The binder covered a mostly helical face of a TusA family sulfurtransferase from Reinekea. At the centre of this face lay a nonpolar patch of leucine, methionine, proline and tyrosine. Lysines, an aspartate and a loop carrying an arginine and a cysteine bordered it.

Target sequence: MSVHQNHTEQESRLRIDTKTMRCPMPLLKLKMALSQCQVGTCIELEATDAGSKKDIPAYIELTKHRLVEQRDADGVYTFCIIKGE

Starting design, a 93-residue minibinder: SEKEAMEEMAEEAKEKMPNEKLKEIKEEMVEEAEEEGEEELIMIVAAFIIIAMRNKDKSPEEIAELLEEYVKENGFSKSAQEFFKKVKKKILS

Structure prediction before any mutation:
């Protein structure tokens, strides 16, 4: 069984779990991940800190990155950001 | 590192601070947090930048009040509270 490419099914996607962290650490961890990835990478970040609901969108507005999804499920906030530039 | 992330965030915000006074204070805060390397100072600087960006229509005094609430809510050490007090003094001067 040879290795096959999974390009079409698995885009560059990173998951970041910040559920035990308080403002502004979820944002700082997001920033660190954005610096490590290629343009077009999708970052999925989870947070439980209520401040993140305001902080992450506010930060993304400063940048060329795109916040493409934001979910709130049982106190777990999920943000999907696409690296721009 | 969190220090490097703070530094990059501060650079990204450089041209987007709501006024020149806050821009200068941000630069001073970053310099001090870099010298100390203390995580709590890094957190306060990052929080200041975020608060200023969320509240572009507010006065420096109003932004200082919001940052003060953040500092009180997060139970920072005495040294970090002293750092905030220096920042507040500069904002209000």
């Amino acid at each position: 069984m040879s290795v096959h490419q999974n390009h079409t099914e698995q885009e560059s996607r990173l998951r970041i779990d910040t559920k035990t962290m308080r403002c502004p650490m979820p944002l700082l961890k997001l920033k660190m991940a954005l610096s490590q990835c290629q343009v077009g990478t999708c970052i999925e970040l989870e947070a439980t800190d209520a401040g993140s609901k305001k902080d992450i969108p506010a930060y993304i507005e400063l940048t060329k990155h795109r916040l493409v999804e934001q979910r709130d499920a049982d106190g777990v906030y999920t943000f999907c950001i696409i690296k721009g530039e | 590192s969190e220090k490097e992330a703070m530094e990059e965030m501060a650079e990204e915000a450089k041209e987007k601070m709501p006024n020149e006074k806050l821009k200068e204070i941000k630069e001073e805060m970053v310099e001090e947090a870099e010298e100390e390397g203390e995580e709590e100072l890094i957190m306060i600087v990052a929080a200041f930048i975020i608060i200023a960006m969320r509240n572009k229509d507010k006065s420096p005094e109003e932004i200082a009040e919001l940052l003060e609430e953040y500092v009180k809510e997060n139970g920072f050490s005495k040294s970090a509270q002293e750092f905030f007090k220096k920042v507040k003094k500069k904002i209000l001067s």

All structures and outcomes described here were predicted by computer, and none was measured in an experiment. Each trial made one mutation in the parent sequence, meaning the best binder up to that point, and was judged against it.

## Trial 1: Y70->L

Binder Y70, in helix 4, lay against target C23 and hydrogen-bonded to its backbone. With leucine there, the design came out far behind in the prediction, and the complex could not be modelled reliably. Leucine has neither the ring's reach nor its hydroxyl, and either loss may have loosened the hold on the target's loop.

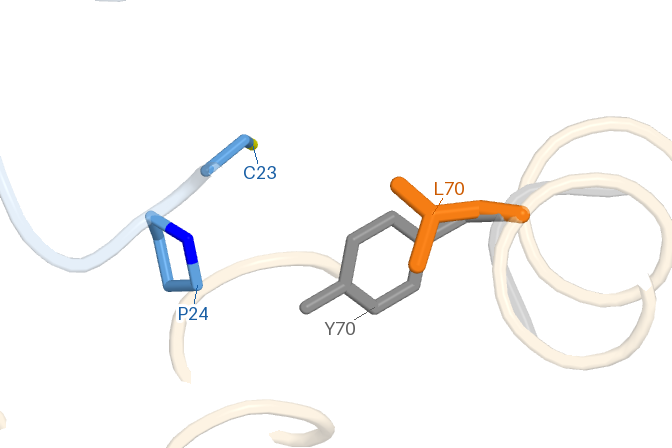
Y70->L near target C23 and P24, overlaid on the parent's pose, with the old side chain gray, the new one orange and target residues blue. These views use one predicted model apiece and draw its polar contacts as dashes; the text goes by what most predictions agree on, which may be fewer bonds.

## Trial 2: I42->G

In helix 3, binder I42 only grazed target L28. Glycine came out behind in the prediction, leaving the binder's placement uncertain. So faint a contact hardly explained the loss. More likely, removing the side chain left a gap and made the helix less stable.

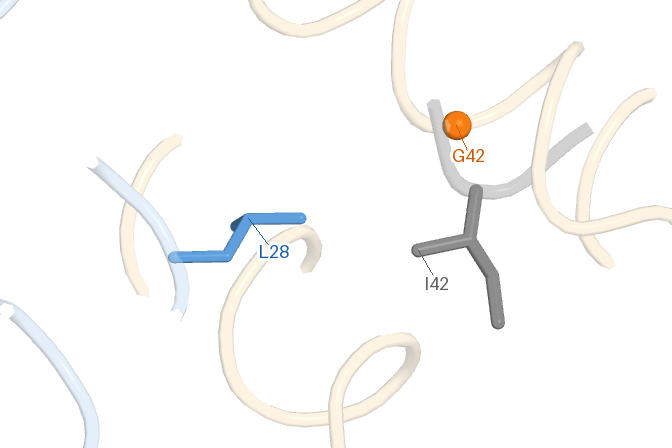
I42->G beside target L28.

## Trial 3: E12->K

Binder E12, in helix 1, formed a salt bridge with target K31 and both touched and hydrogen-bonded to target Y59. The prediction put the lysine variant far behind, with no dependable binding arrangement. Reversing the charge probably turned attraction to K31 into repulsion and removed the acceptor for the tyrosine hydroxyl.

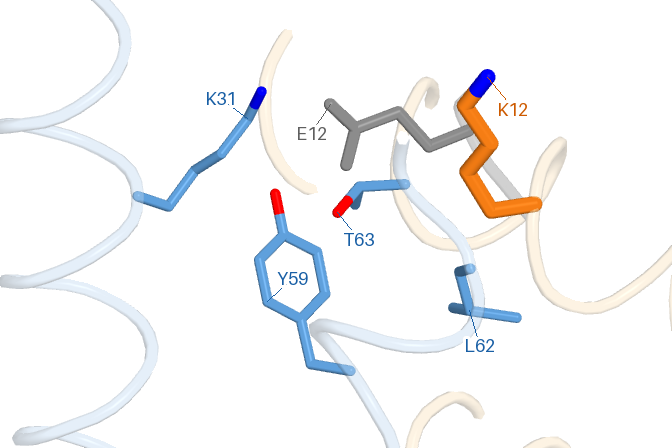
E12->K overlaid on the parent's pose, with target K31, Y59, L62 and T63.

## Trial 4: R54->Y

Binder R54, in helix 3, rested against target K54 and A58 and made a salt bridge with target D55. Tyrosine came out a long way behind in the prediction, and no convincing complex emerged. A broad, stiff ring may have fitted poorly where a flexible chain had lain.

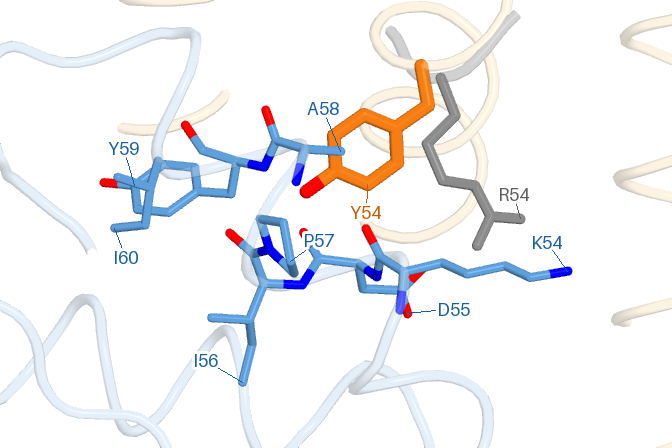
R54->Y overlaid on the parent's pose, with the target stretch from K54 to I60.

## Trial 5: A46->V

The small side chain of binder A46, in helix 3, sat against target P24. Valine came out far ahead in the prediction and was carried into the parent sequence.

It kept the proline contact, while elsewhere binder E8 gained a hydrogen bond to target S35 and binder E39 met target M25. Binder R54 also moved close to the like charge of target K54. The branched side chain probably filled spare room beside the proline and helped seat the whole binder.

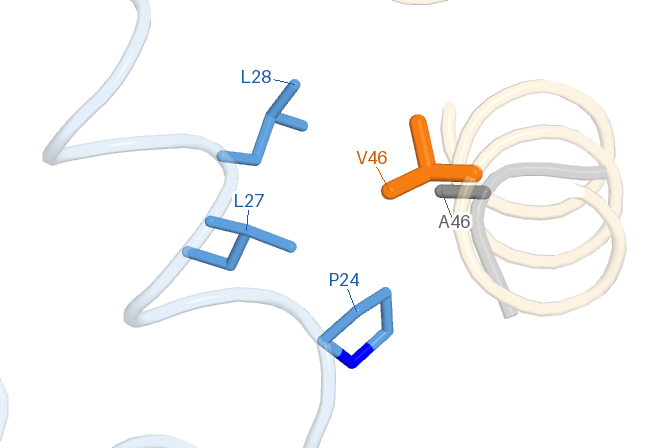
A46->V with target P24, L27 and L28.

## Trial 6: R54->W

In the new parent sequence, binder R54 still paired with target D55 and lay along target K54 and A58. Tryptophan fell far behind in the prediction. It touched D55 and A58, but the salt bridge and the contact with target K54 were gone, as was the hydrogen bond from binder E8 to target S35. As with tyrosine, a bulky ring seemed to disturb the fit.

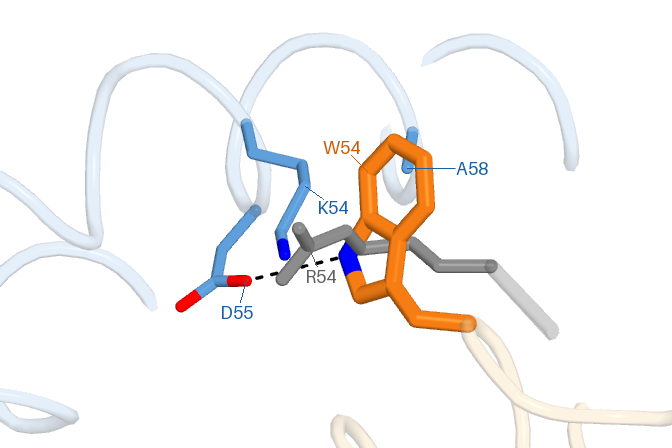
R54->W with target K54, D55 and A58.

## Trial 7: E12->K

This mutation was repeated with V46 in place, where binder E12 still linked target K31 and Y59. Once more it came out far behind in the prediction, without a trustworthy pose. The valine apparently could not offset a positive charge facing K31.

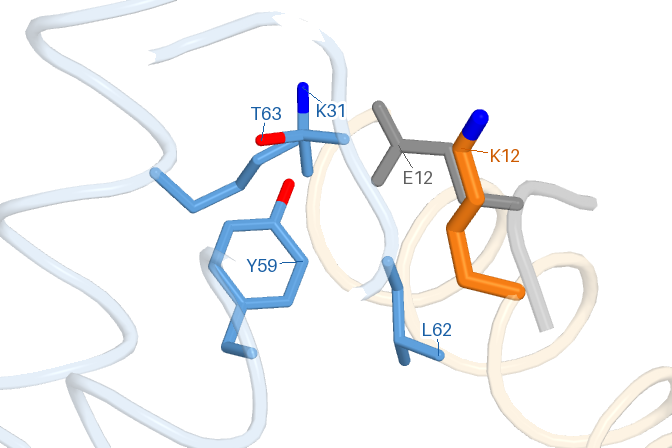
E12->K with target K31, Y59, L62 and T63.

## Trial 8: E2->L

Binder E2, at the start of helix 1, touched target L28 and M32 in this parent sequence. Leucine came out level in the prediction and was not kept. It retained both contacts and added target M25, while binder I42 settled against L28. Extra nonpolar contact at this end of the helix seemed to count for little.

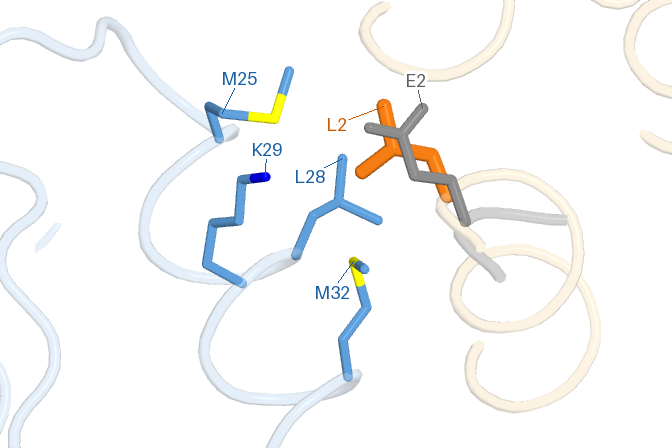
E2->L with target M25, L28, K29 and M32.

## Trial 9: V46->T

Binder V46 lay against target P24. The prediction placed threonine about even with it, so valine stayed. Threonine touched target P24 and L28, and binder E2 picked up target M25. The two side chains share a small branched shape, which suggested that filling the space mattered more than being wholly nonpolar.

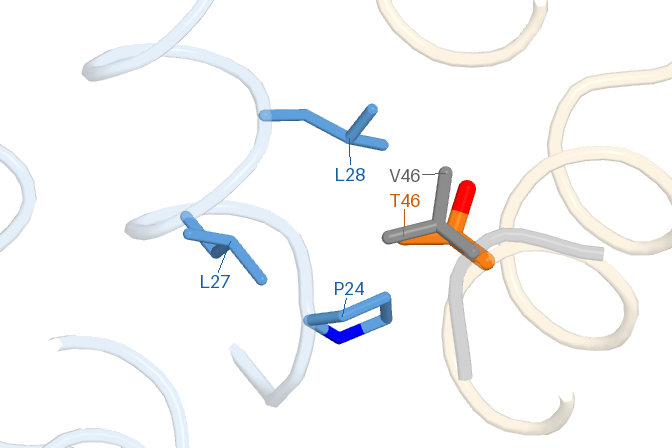
V46->T with target P24, L27 and L28.

## Trial 10: R54->K

Binder R54 bridged to target D55 while lying against target K54 and A58. Lysine came out neither ahead nor behind in the prediction, and arginine was retained. The salt bridge and the A58 contact survived, though the close approach to target K54 did not. Another long, flexible, positive side chain appeared to serve equally well.

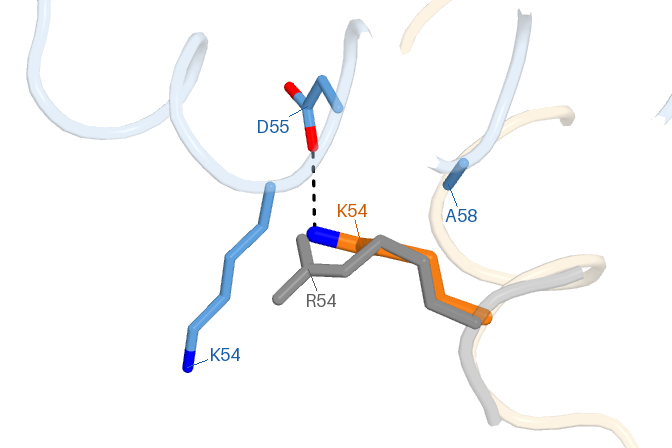
R54->K with target K54, D55 and A58.

## Trial 11: E2->D

Binder E2 reached target L28 and M32. Aspartate, one carbon shorter, came out behind in the prediction. It kept L28 and formed a salt bridge with target K29, but lost M32. Since glutamate and leucine both reached that methionine, its loss may have outweighed the charge pair. Aspartate's weaker liking for helices could also have contributed.

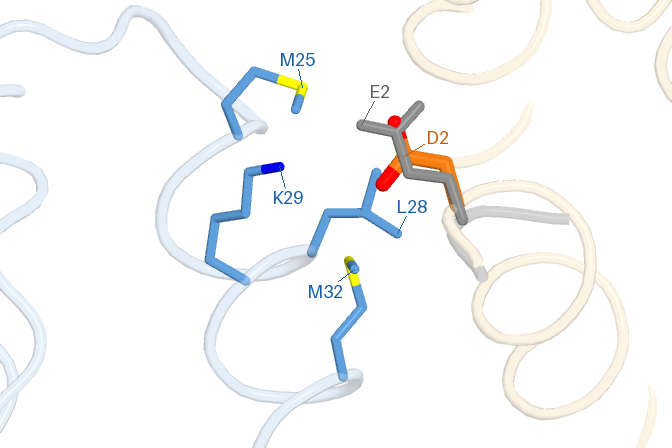
E2->D with target M25, L28, K29 and M32.

## Trial 12: N74->H

Binder N74, in a loop, made only glancing contact with target R22 and C23. Histidine finished level in the prediction and was not adopted. It lay against R22, bonded to it through its own backbone, and hydrogen-bonded to the backbone of C23. These bonds, probably exposed at the rim, may have done little more than replace bonds to water.

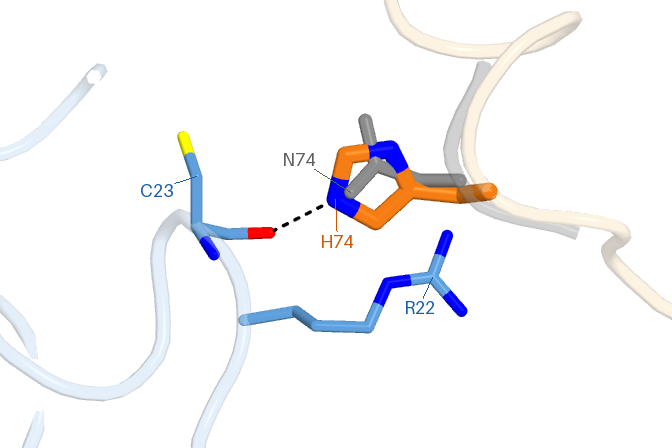
N74->H with target R22 and C23.

## Trial 13: A5->Y

Binder A5, in helix 1, nestled against target K31. Tyrosine came out far behind in the prediction, and the binder had no well-defined position on the target. The helix probably ran too close to the target here to admit a large ring.

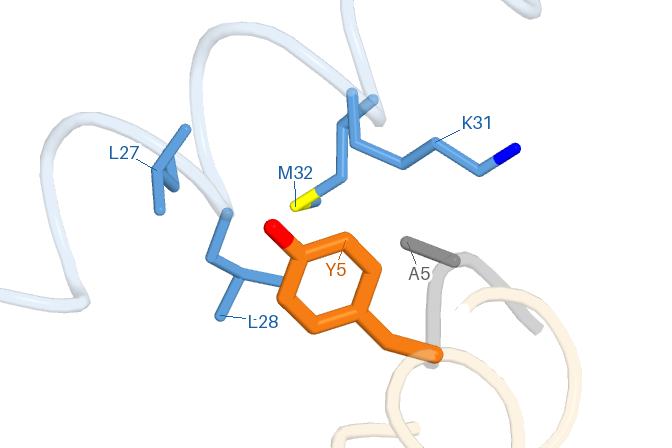
A5->Y with target L27, L28, K31 and M32.

## Trial 14: I50->M

Binder I50, in helix 3, contacted target L27, D55 and Y59. Methionine came out ahead in the prediction and joined V46 in the parent sequence. It preserved those contacts and also reached target A58. Its longer, unbranched chain probably followed the surface between the target's helices more closely.

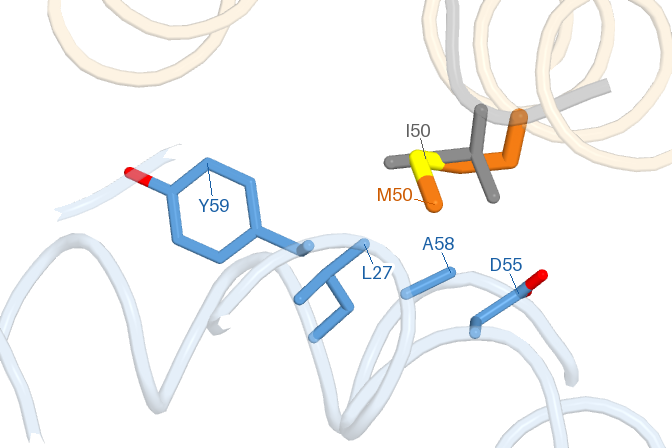
I50->M with target L27, D55, A58 and Y59.

## Trial 15: E27->D

Binder E27, in helix 2, had no lasting contact with the target. Aspartate left the prediction essentially unchanged and was not carried forward. It too stayed clear of the target, as might be expected of a similar side chain away from the interface.

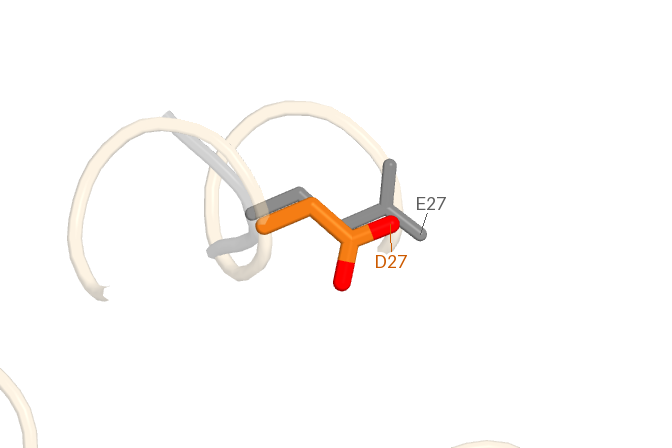
E27->D, with no target residue near enough to be drawn.

## Trial 16: A47->V

Binder A47, in helix 3, just brushed target P24. In the prediction, valine came out far behind. It made fuller contact with the proline, so the contacts alone did not explain the result. Unlike neighbouring position 46, this site may have had no spare room for a branched side chain.

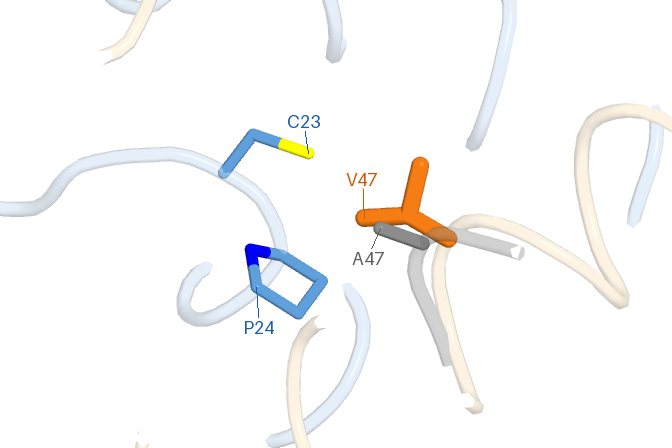
A47->V with target C23 and P24.

## Trial 17: R54->M

Binder R54 still held its salt bridge to target D55 and lay beside target K54 and A58. Methionine came out about even in the prediction, so arginine remained. It touched the same target residues without a salt bridge, and without repelling target K54. With lysine also tolerated and both aromatic rings penalized, a slender, flexible shape seemed more important here than charge.

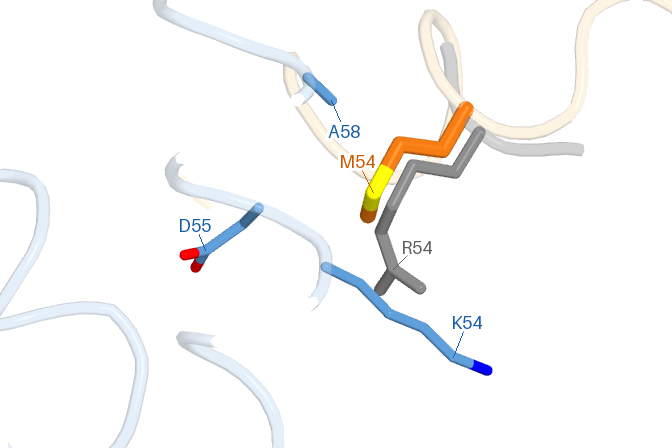
R54->M with target K54, D55 and A58.

## The best design and what the target favored

The best design carried A46->V/I50->M. It came out far ahead of the starting design in the prediction, and its interface was modelled with confidence.

Final sequence: SEKEAMEEMAEEAKEKMPNEKLKEIKEEMVEEAEEEGEEELIMIVVAFIMIAMRNKDKSPEEIAELLEEYVKENGFSKSAQEFFKKVKKKILS

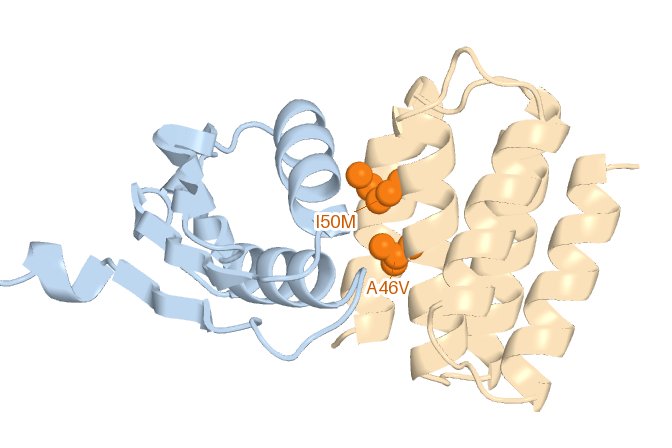
The whole final complex, with the target pale blue, the binder pale orange and the side chains that differ from the start as orange spheres.

The predictions favored a close fit of binder helix 3 to the nonpolar patch. Position 46 suited a small branched residue, valine or threonine, against target P24 and L28. Position 50 did better with methionine than isoleucine, spanning target L27, D55, A58 and Y59. Position 54 accepted long, flexible arginine, lysine or methionine. Binder M9, M43 and M53 also covered nonpolar surface, but were never varied.

Around that centre, the predictions favored keeping binder E12 between target K31 and Y59, binder Y70 against target C23, and alanine at binder positions 5 and 47. Position 2 took glutamate or leucine, both of which reached target M32.

The changes to avoid, by these predictions, were a positive charge at binder position 12, aromatic rings at 5 or 54, valine at 47, glycine at 42, leucine at 70 and aspartate at 2. Added contacts at the rim brought no predicted gain, whereas both improvements came from modest changes in side-chain shape at the centre.